Side-chain swaps in a minibinder against a Giardia E2 enzyme

The target is a ubiquitin-conjugating enzyme E2 from Giardia intestinalis. The site spans several strands and the neighboring loops and helices, and mixes nonpolar side chains with polar and charged ones.

Target sequence: MSISRLQSEFKRLQLMPPRYMFVDFDGIDLSEWEICMIGPASSPYEACLFHVHLSIGREYPISPPTITFNSRILHPNISDRGLVCPNLVNKDWTHTMGIQDLMELLQDILLTPRMEKAYLMDICAARLYASDVRALTQEMAKMSS

The starting binder has 63 residues, forming two helices joined by a loop: MTREDLAKLRELNFKAFLAAAKIVLEKYKPGSPEFKKAKKEIDKLYDEADEIIQKAVLEEEKK

Predicted starting complex, target first:
């Protein structure tokens, strides 16, 4: 694990986070990150707050972190326990990428869920997204209130 | 401004937006014309503040 790389990423992300996202921890244990994000405009997740946990393994950045939503979310690529699909996280991961790239991936999949079968982690959420996005939006609004 | 001050401004902008978004969600039904108008206004304020902070971060990095 490259602690100096993670320290540099943490300091940079405090100053230059992706829009509508915030790194929400003190930076003491760099193996466990807490991120707040607000759901993108024009998505079923609009205005919703999500708390996201990154578990950084010893092989970072060779292997990407494990990403878990600690907030309730109905999303095709996120399991009922909050796990973001590992196949999706690993798909384009290279050792030159970092935490910012993962934060941007989270924004992208909330805007445009990946409907390929290899990436589905919640079939009920996938059916709602595909057939009745208003119902999905209403359920998300109930969860956020 | 220090780097610590700029990081605090990022946090404050995010938290202020979150508080405003909660009010918009409580006051208006999602998807209504009133919701869309109010949400667009708070997004614009967030974006304007974010742009000001970004410029200040870039100026601090030139030092």
């Amino acid at each position: 694990m490259s602690i100096s790389r993670l320290q540099s990423e943490f300091k940079r992300l405090q100053l230059m986070p992706p829009r509508y996202m915030f790194v929400d921890f003190d930076g003491i244990d760099l193996s466990e990150w807490e991120i707040c994000m607000i759901g993108p405009a024009s998505s079923p997740y609009e205005a919703c707050l999500f708390h996201v946990h990154l578990s950084i393994g010893r092989e970072y950045p060779i292997s990407p972190p494990t990403i878990t939503f600690n907030s309730r979310i109905l999303h095709p690529n996120i399991s009922d326990r909050g796990l973001v699909c590992p196949n999706l996280v690993n798909k384009d991961w290279t050792h030159t990428m970092g935490i910012q790239d993962l934060m941007e991936l989270l924004q992208d999949i909330l805007l445009t869920p990946r409907m390929e079968k290899a990436y589905l982690m919640d079939i009920c959420a996938a059916r709602l997204y595909a057939s009745d996005v208003r119902a999905l939006t209403q359920e998300m609004a109930k969860m956020s209130s | 401004m220090t780097r610590e001050d700029l990081a605090k401004l990022r946090e404050l902008n995010f938290k202020a937006f979150l508080a405003a978004a909660k009010i918009v969600l409580e006051k208006y039904k999602p998807g209504s014309p009133e919701f869309k108008k109010a949400k667009k206004e708070i997004d614009k304020l967030y974006d304007e503040a974010d742009e000001i902070i970004q410029k200040a971060v870039l100026e601090e990095e030139k030092k």

All structures and effects on binding described here come from computer prediction, and none has been measured. Each round makes one or two swaps in the parent, the best design up to that point, and is compared with it.

1. D43A and Q54F together are predicted to impair binding severely. The binder's Asp43 makes a backbone hydrogen bond with target Tyr20, which Ala43 only grazes, while Phe54 rests against target Met16 more fully than glutamine does. The lost bond may outweigh both that gain and the removal of a negative charge near target Glu46, but neither swap is tested alone.

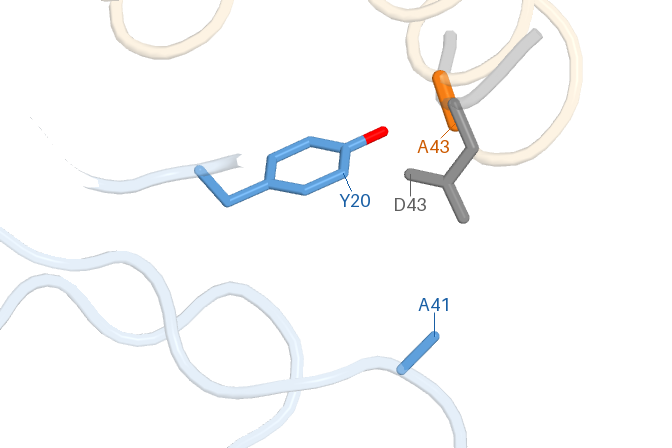
D43A beside target Tyr20 and Ala41, with the old side chain in gray, the new one in orange and target residues in blue. Here and below, any dashes link polar atoms that lie close in one sampled model; the text goes by what most predictions agree on, which may be fewer bonds.

2. With V57M, predicted binding is greatly reduced. The parent's Val57 lies against target Met16, whereas the variant cannot be placed reliably on the target. A compact, branched side chain may fit this end of the second helix better than a long, flexible one.

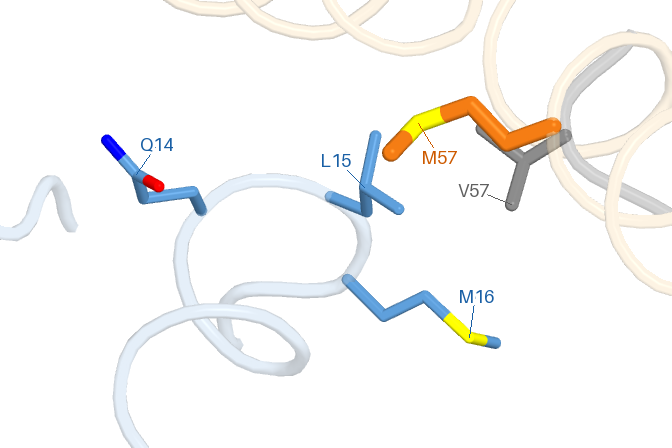
V57M overlaid on the parent's pose, with target Gln14, Leu15 and Met16.

3. The pair L25M and D47R is inferior by the score. In the parent, Leu25 touches target Ala47, and Asp47 forms a salt bridge with target Arg19 and a hydrogen bond with target Tyr20. The variant sits differently, and neither new residue has a stable partner. Repulsion between the two arginines is a plausible cause, although the methionine may contribute.

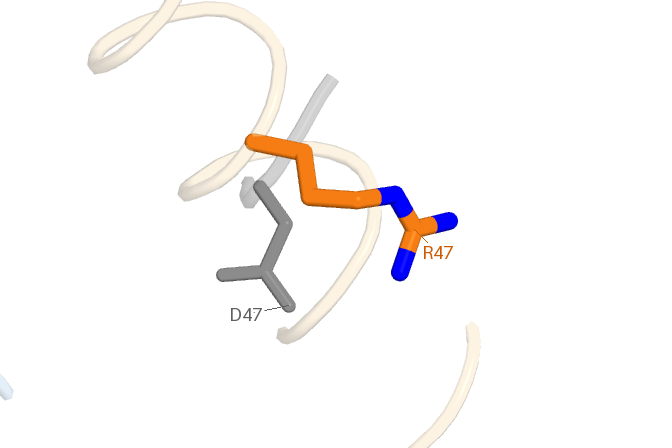
D47R, with the parent overlaid on the new pose and no target residue near enough to draw.

4. D47W is predicted to diminish binding sharply. No dependable pose emerges, so there are no new contacts to inspect. Tryptophan, like arginine, cannot form a salt bridge with target Arg19, which suggests that the negative charge at binder position 47 matters.

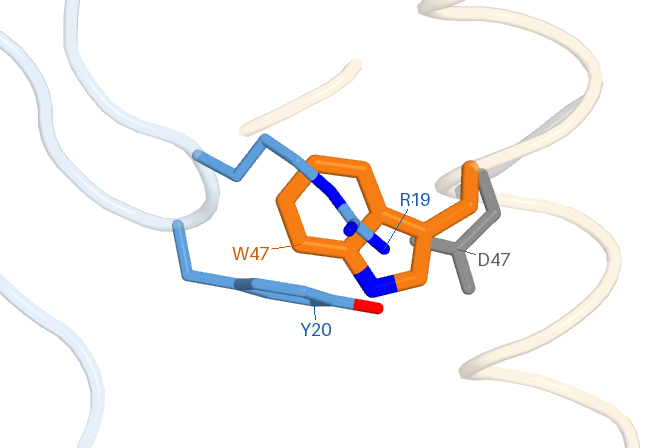
D47W superimposed on the parent's pose, near target Arg19 and Tyr20.

5. K29E is predicted to improve binding, and it is carried forward. Lys29, in the binder's loop, has no lasting target contact, but Glu29 hydrogen-bonds to target Gln138. Binder Pro30 also gains contact with target Thr137, and binder Phe35 with target Glu46, while binder Ala7 leaves target Gln14. The carboxylate, a good hydrogen-bond acceptor, probably helps seat the loop against the target helix.

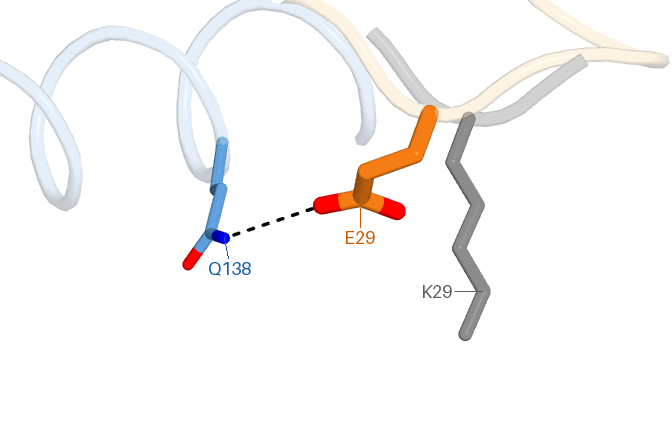
K29E and target Gln138.

6. Y46A is predicted to be very harmful. The binder's Tyr46 both leans on target Tyr20 and hydrogen-bonds to its backbone. Alanine does neither, and the binder takes another pose, so the ring and hydroxyl together seem to help set its orientation.

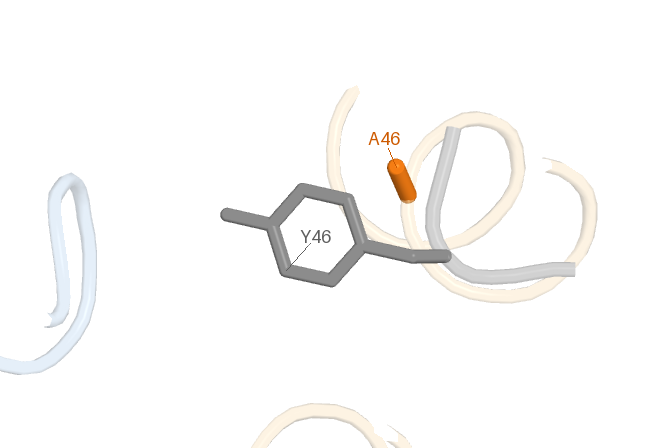
Y46A, with the parent placed on the new pose and no target residue within drawing range.

7. After F14V, predicted binding is essentially unchanged, and the parent is kept. Binder Phe14 spreads across target Tyr20, Met21, Phe22, Cys36, Ile38 and Leu49, whereas Val14 reaches only Phe22, in a different pose. The new arrangement may compensate, but the contacts do not explain why losing so much packing costs so little.

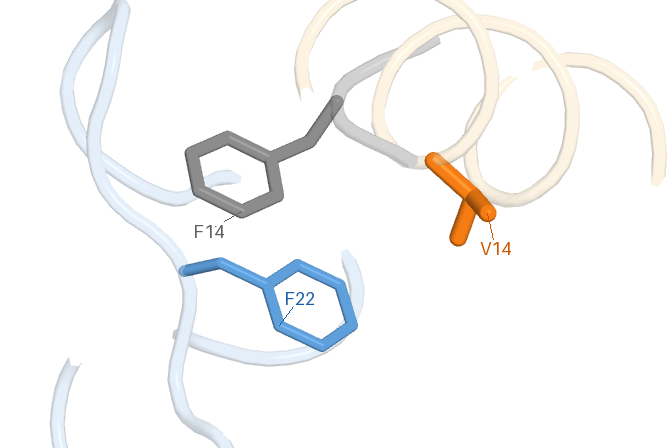
F14V beside target Phe22, with the parent overlaid on the new pose.

8. A21W is far inferior by the score. Binder Ala21 only brushes target Ala47, and tryptophan presses against both that residue and target Glu46. However, binder Phe14 loses target Leu49, and the binder's loop loses its contacts with target Gln138 and Thr137. The large ring probably props the surfaces apart.

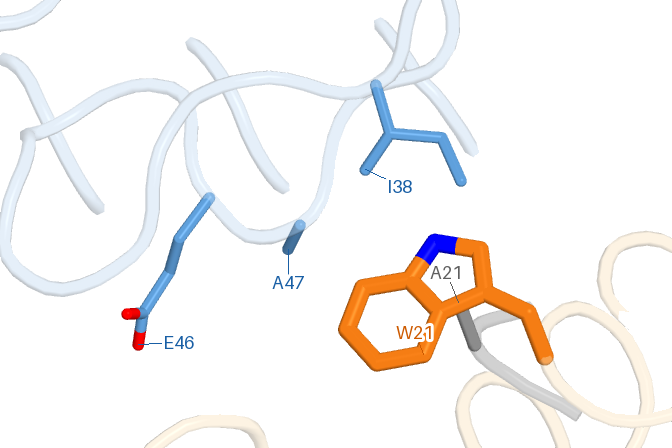
A21W among target Ile38, Glu46 and Ala47.

9. Q54T is predicted to boost binding and joins K29E in the parent. Binder Thr54 settles against target Met16, which glutamine hardly reaches, and binder Ala7 regains target Gln14. Threonine's small, partly nonpolar side chain may suit the methionine. Phenylalanine also makes this contact in round 1, but D43A obscures its effect there.

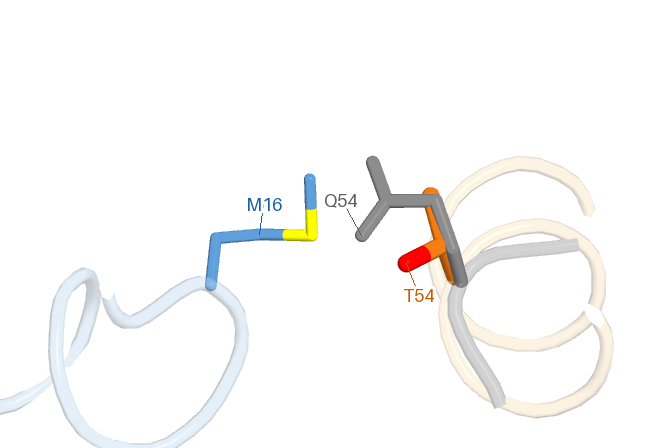
Q54T next to target Met16.

10. T54P is predicted to impair binding heavily. The position loses target Met16, and the pose shifts: binder Leu6, Leu9 and Asn13 take over target Leu15 from binder Arg3 and Arg10, and binder Ala7 leaves target Gln14. Proline lacks the backbone amide hydrogen that a helix uses, so it may distort the second helix.

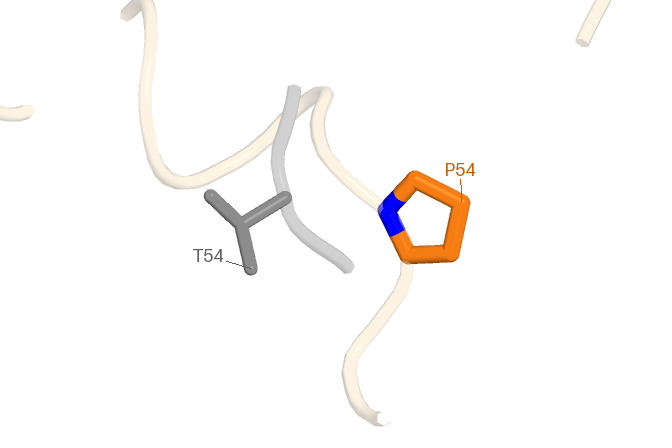
T54P, with the parent superimposed on the new pose and no target residue close enough to show.

11. Predicted binding is much reduced by L25H. Histidine keeps the leucine's contact with target Ala47 and adds target Glu46, and binder Leu18 gains target Ile38. Yet binder Pro30, Phe35 and Lys39 lose their packing with target Ala141, Glu46 and Ala47, respectively. A flat, polar ring seems to fit this region less well than leucine.

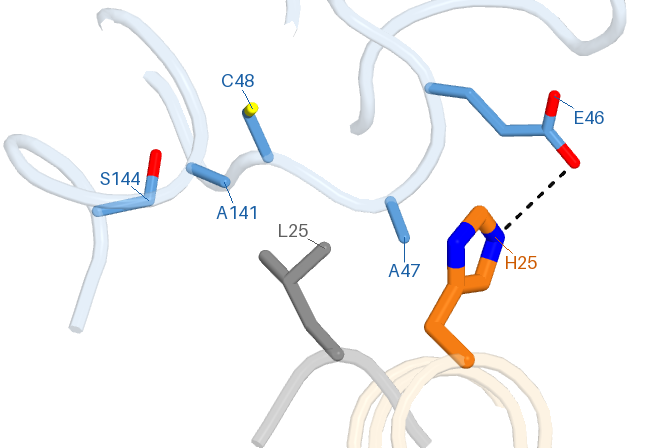
L25H with target Glu46, Ala47, Cys48, Ala141 and Ser144.

12. F17L is predicted to be strongly harmful. The parent's Phe17 lies against target Tyr20 and Ile38, while Leu17 meets target Phe22 in a rearranged complex. Both side chains are nonpolar, so the size and shape of the ring are probably what count.

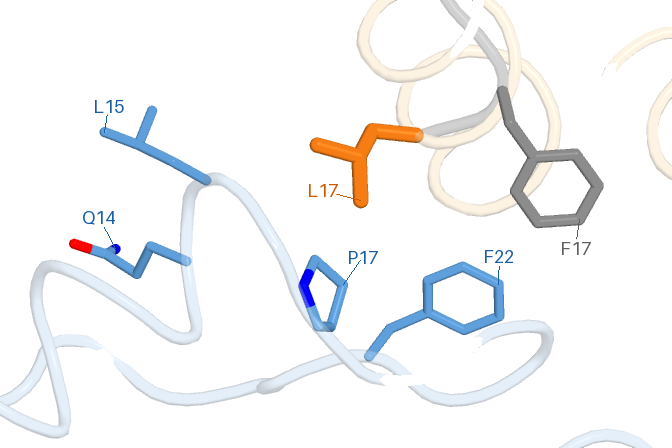
F17L near target Gln14, Leu15, Pro17 and Phe22, with the parent overlaid on the new pose.

13. Combining E11F with F14V is predicted to diminish binding greatly. Binder position 11 touches target Phe22 before and after, while Val14 keeps only target Phe22 and Ile38 from phenylalanine's broad patch. Binder Ala7, Pro30 and Lys39 lose contacts too. Because F14V alone is neutral in an earlier parent, the drop cannot simply be assigned to valine.

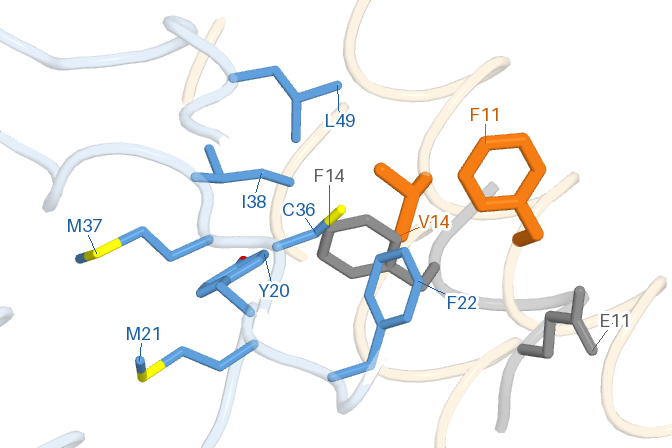
E11F and F14V with target residues including Tyr20, Phe22, Ile38 and Leu49.

14. By the score, A20Q is far inferior. Binder Ala20 has no regular target contact, whereas glutamine touches target Tyr20 and hydrogen-bonds to its backbone in a different pose. The longer side chain may compete with binder Tyr46, which uses that residue's backbone in the parent.

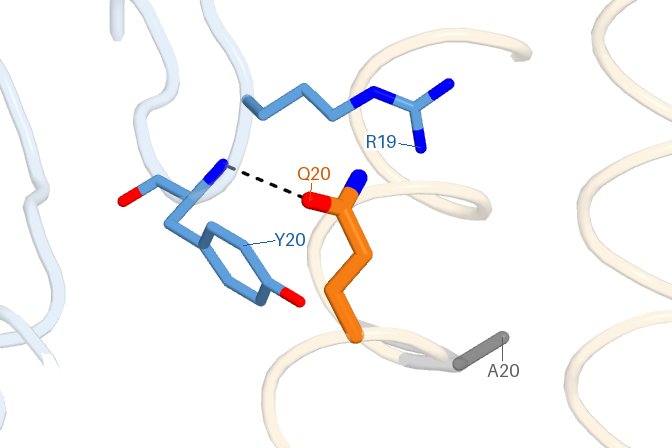
A20Q beside target Arg19 and Tyr20, with the parent placed on the new pose.

15. D50L is predicted to impair binding badly. Binder Asp50 just skims target Arg19, and leucine finds no consistent partner. A hydrogen bond to target Tyr20 passes from binder Asp47 to Asp43, and binder Ala7 loses target Gln14. A nonpolar group may be ill suited near the arginine, but these small changes do not fully explain so large a drop.

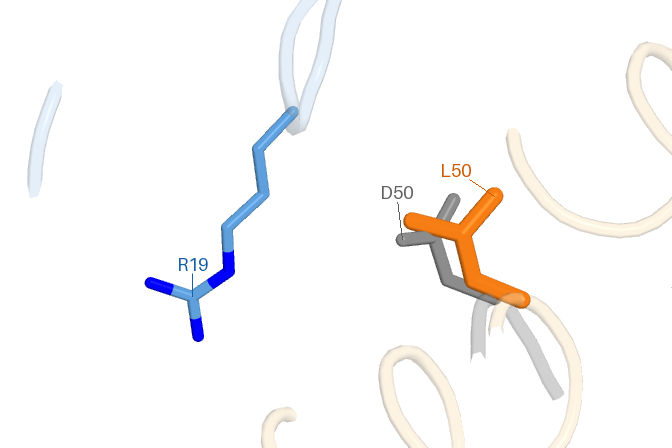
D50L and target Arg19.

16. With R10F and K39W, predicted binding is sharply reduced. Binder Phe10 touches target Leu15 and Pro17 but lacks arginine's hydrogen bond to the Leu15 backbone. Binder Trp39 still covers target Glu46 and Ala47 but lacks lysine's salt bridge to Glu46. Added packing by binder Phe14 and Leu18 apparently cannot offset the losses, and the two swaps' shares are unknown.

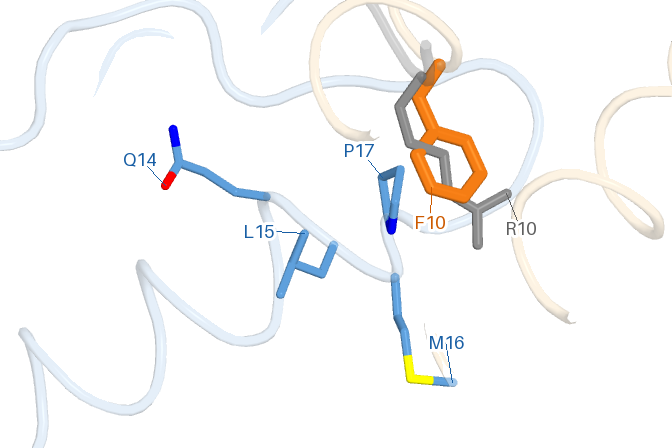
R10F alongside target Gln14, Leu15, Met16 and Pro17.

17. L18A with D50N is predicted to be helpful, and both swaps are kept. Binder Leu18 rests on target Leu49, whereas Ala18 only grazes it and target Ile38; binder Asn50 gives up aspartate's faint contact with target Arg19. The gains lie elsewhere, as binder Phe14, Ala21 and Glu26 pack against target Met37, Ala47 and Ser145, respectively. Binder Asp43 is no longer near the like charge of target Glu46, though binder Asp47 loses its bond to target Tyr20. A smaller residue 18 may let the first helix settle closer, but neither swap can be credited alone.

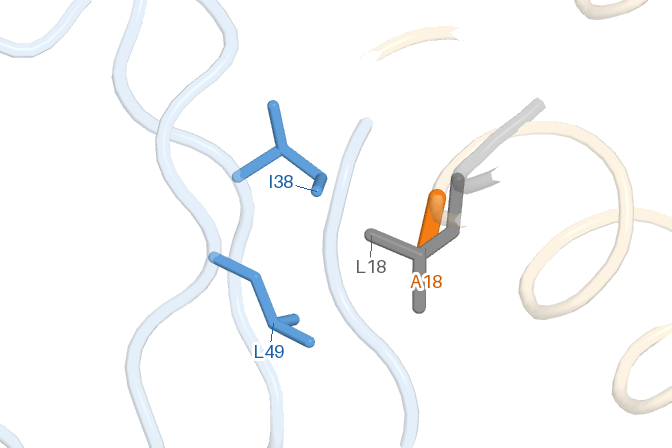
L18A facing target Ile38 and Leu49.

The best design overall comes from round 17. It carries L18A, K29E, D50N and Q54T, its modelled interface is confident, and its predicted binding is greatly improved over the start.

Final sequence: MTREDLAKLRELNFKAFAAAAKIVLEKYEPGSPEFKKAKKEIDKLYDEANEIITKAVLEEEKK

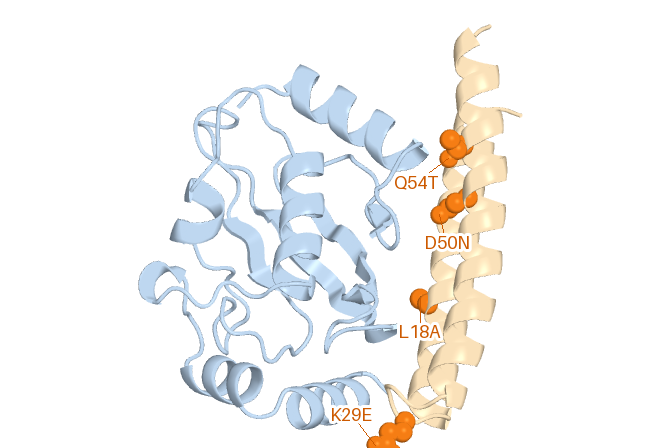
The final complex, with the target in pale blue, the binder in pale orange and side chains that differ from the start as orange spheres.

The predictions favor a binder built around target Tyr20, with an aromatic ring at binder position 17 and a tyrosine at 46 that can also bond to the target backbone. Binder Phe14 covers the adjoining nonpolar strands, although valine is tolerated in one setting with another pose. Around this center, the favored design pairs opposite charges: binder Asp47 with target Arg19, binder Lys39 with target Glu46, and binder Glu29 with target Arg134, alongside a hydrogen bond to target Gln138. The binder's Arg10 and Asp43 add hydrogen bonds, though they and Lys39 are tested only in paired swaps.

Elsewhere on the binder, the predictions favor leucine at 25, compact threonine and valine at 54 and 57 against target Met16, and alanine at 20 and 21. Alanine at 18 and asparagine at 50 are supported as a pair. They disfavor larger side chains at 20 and 21, even ones that add contacts, as well as histidine at 25, loss of the acid at 47, leucine at 50, proline at 54 and methionine at 57.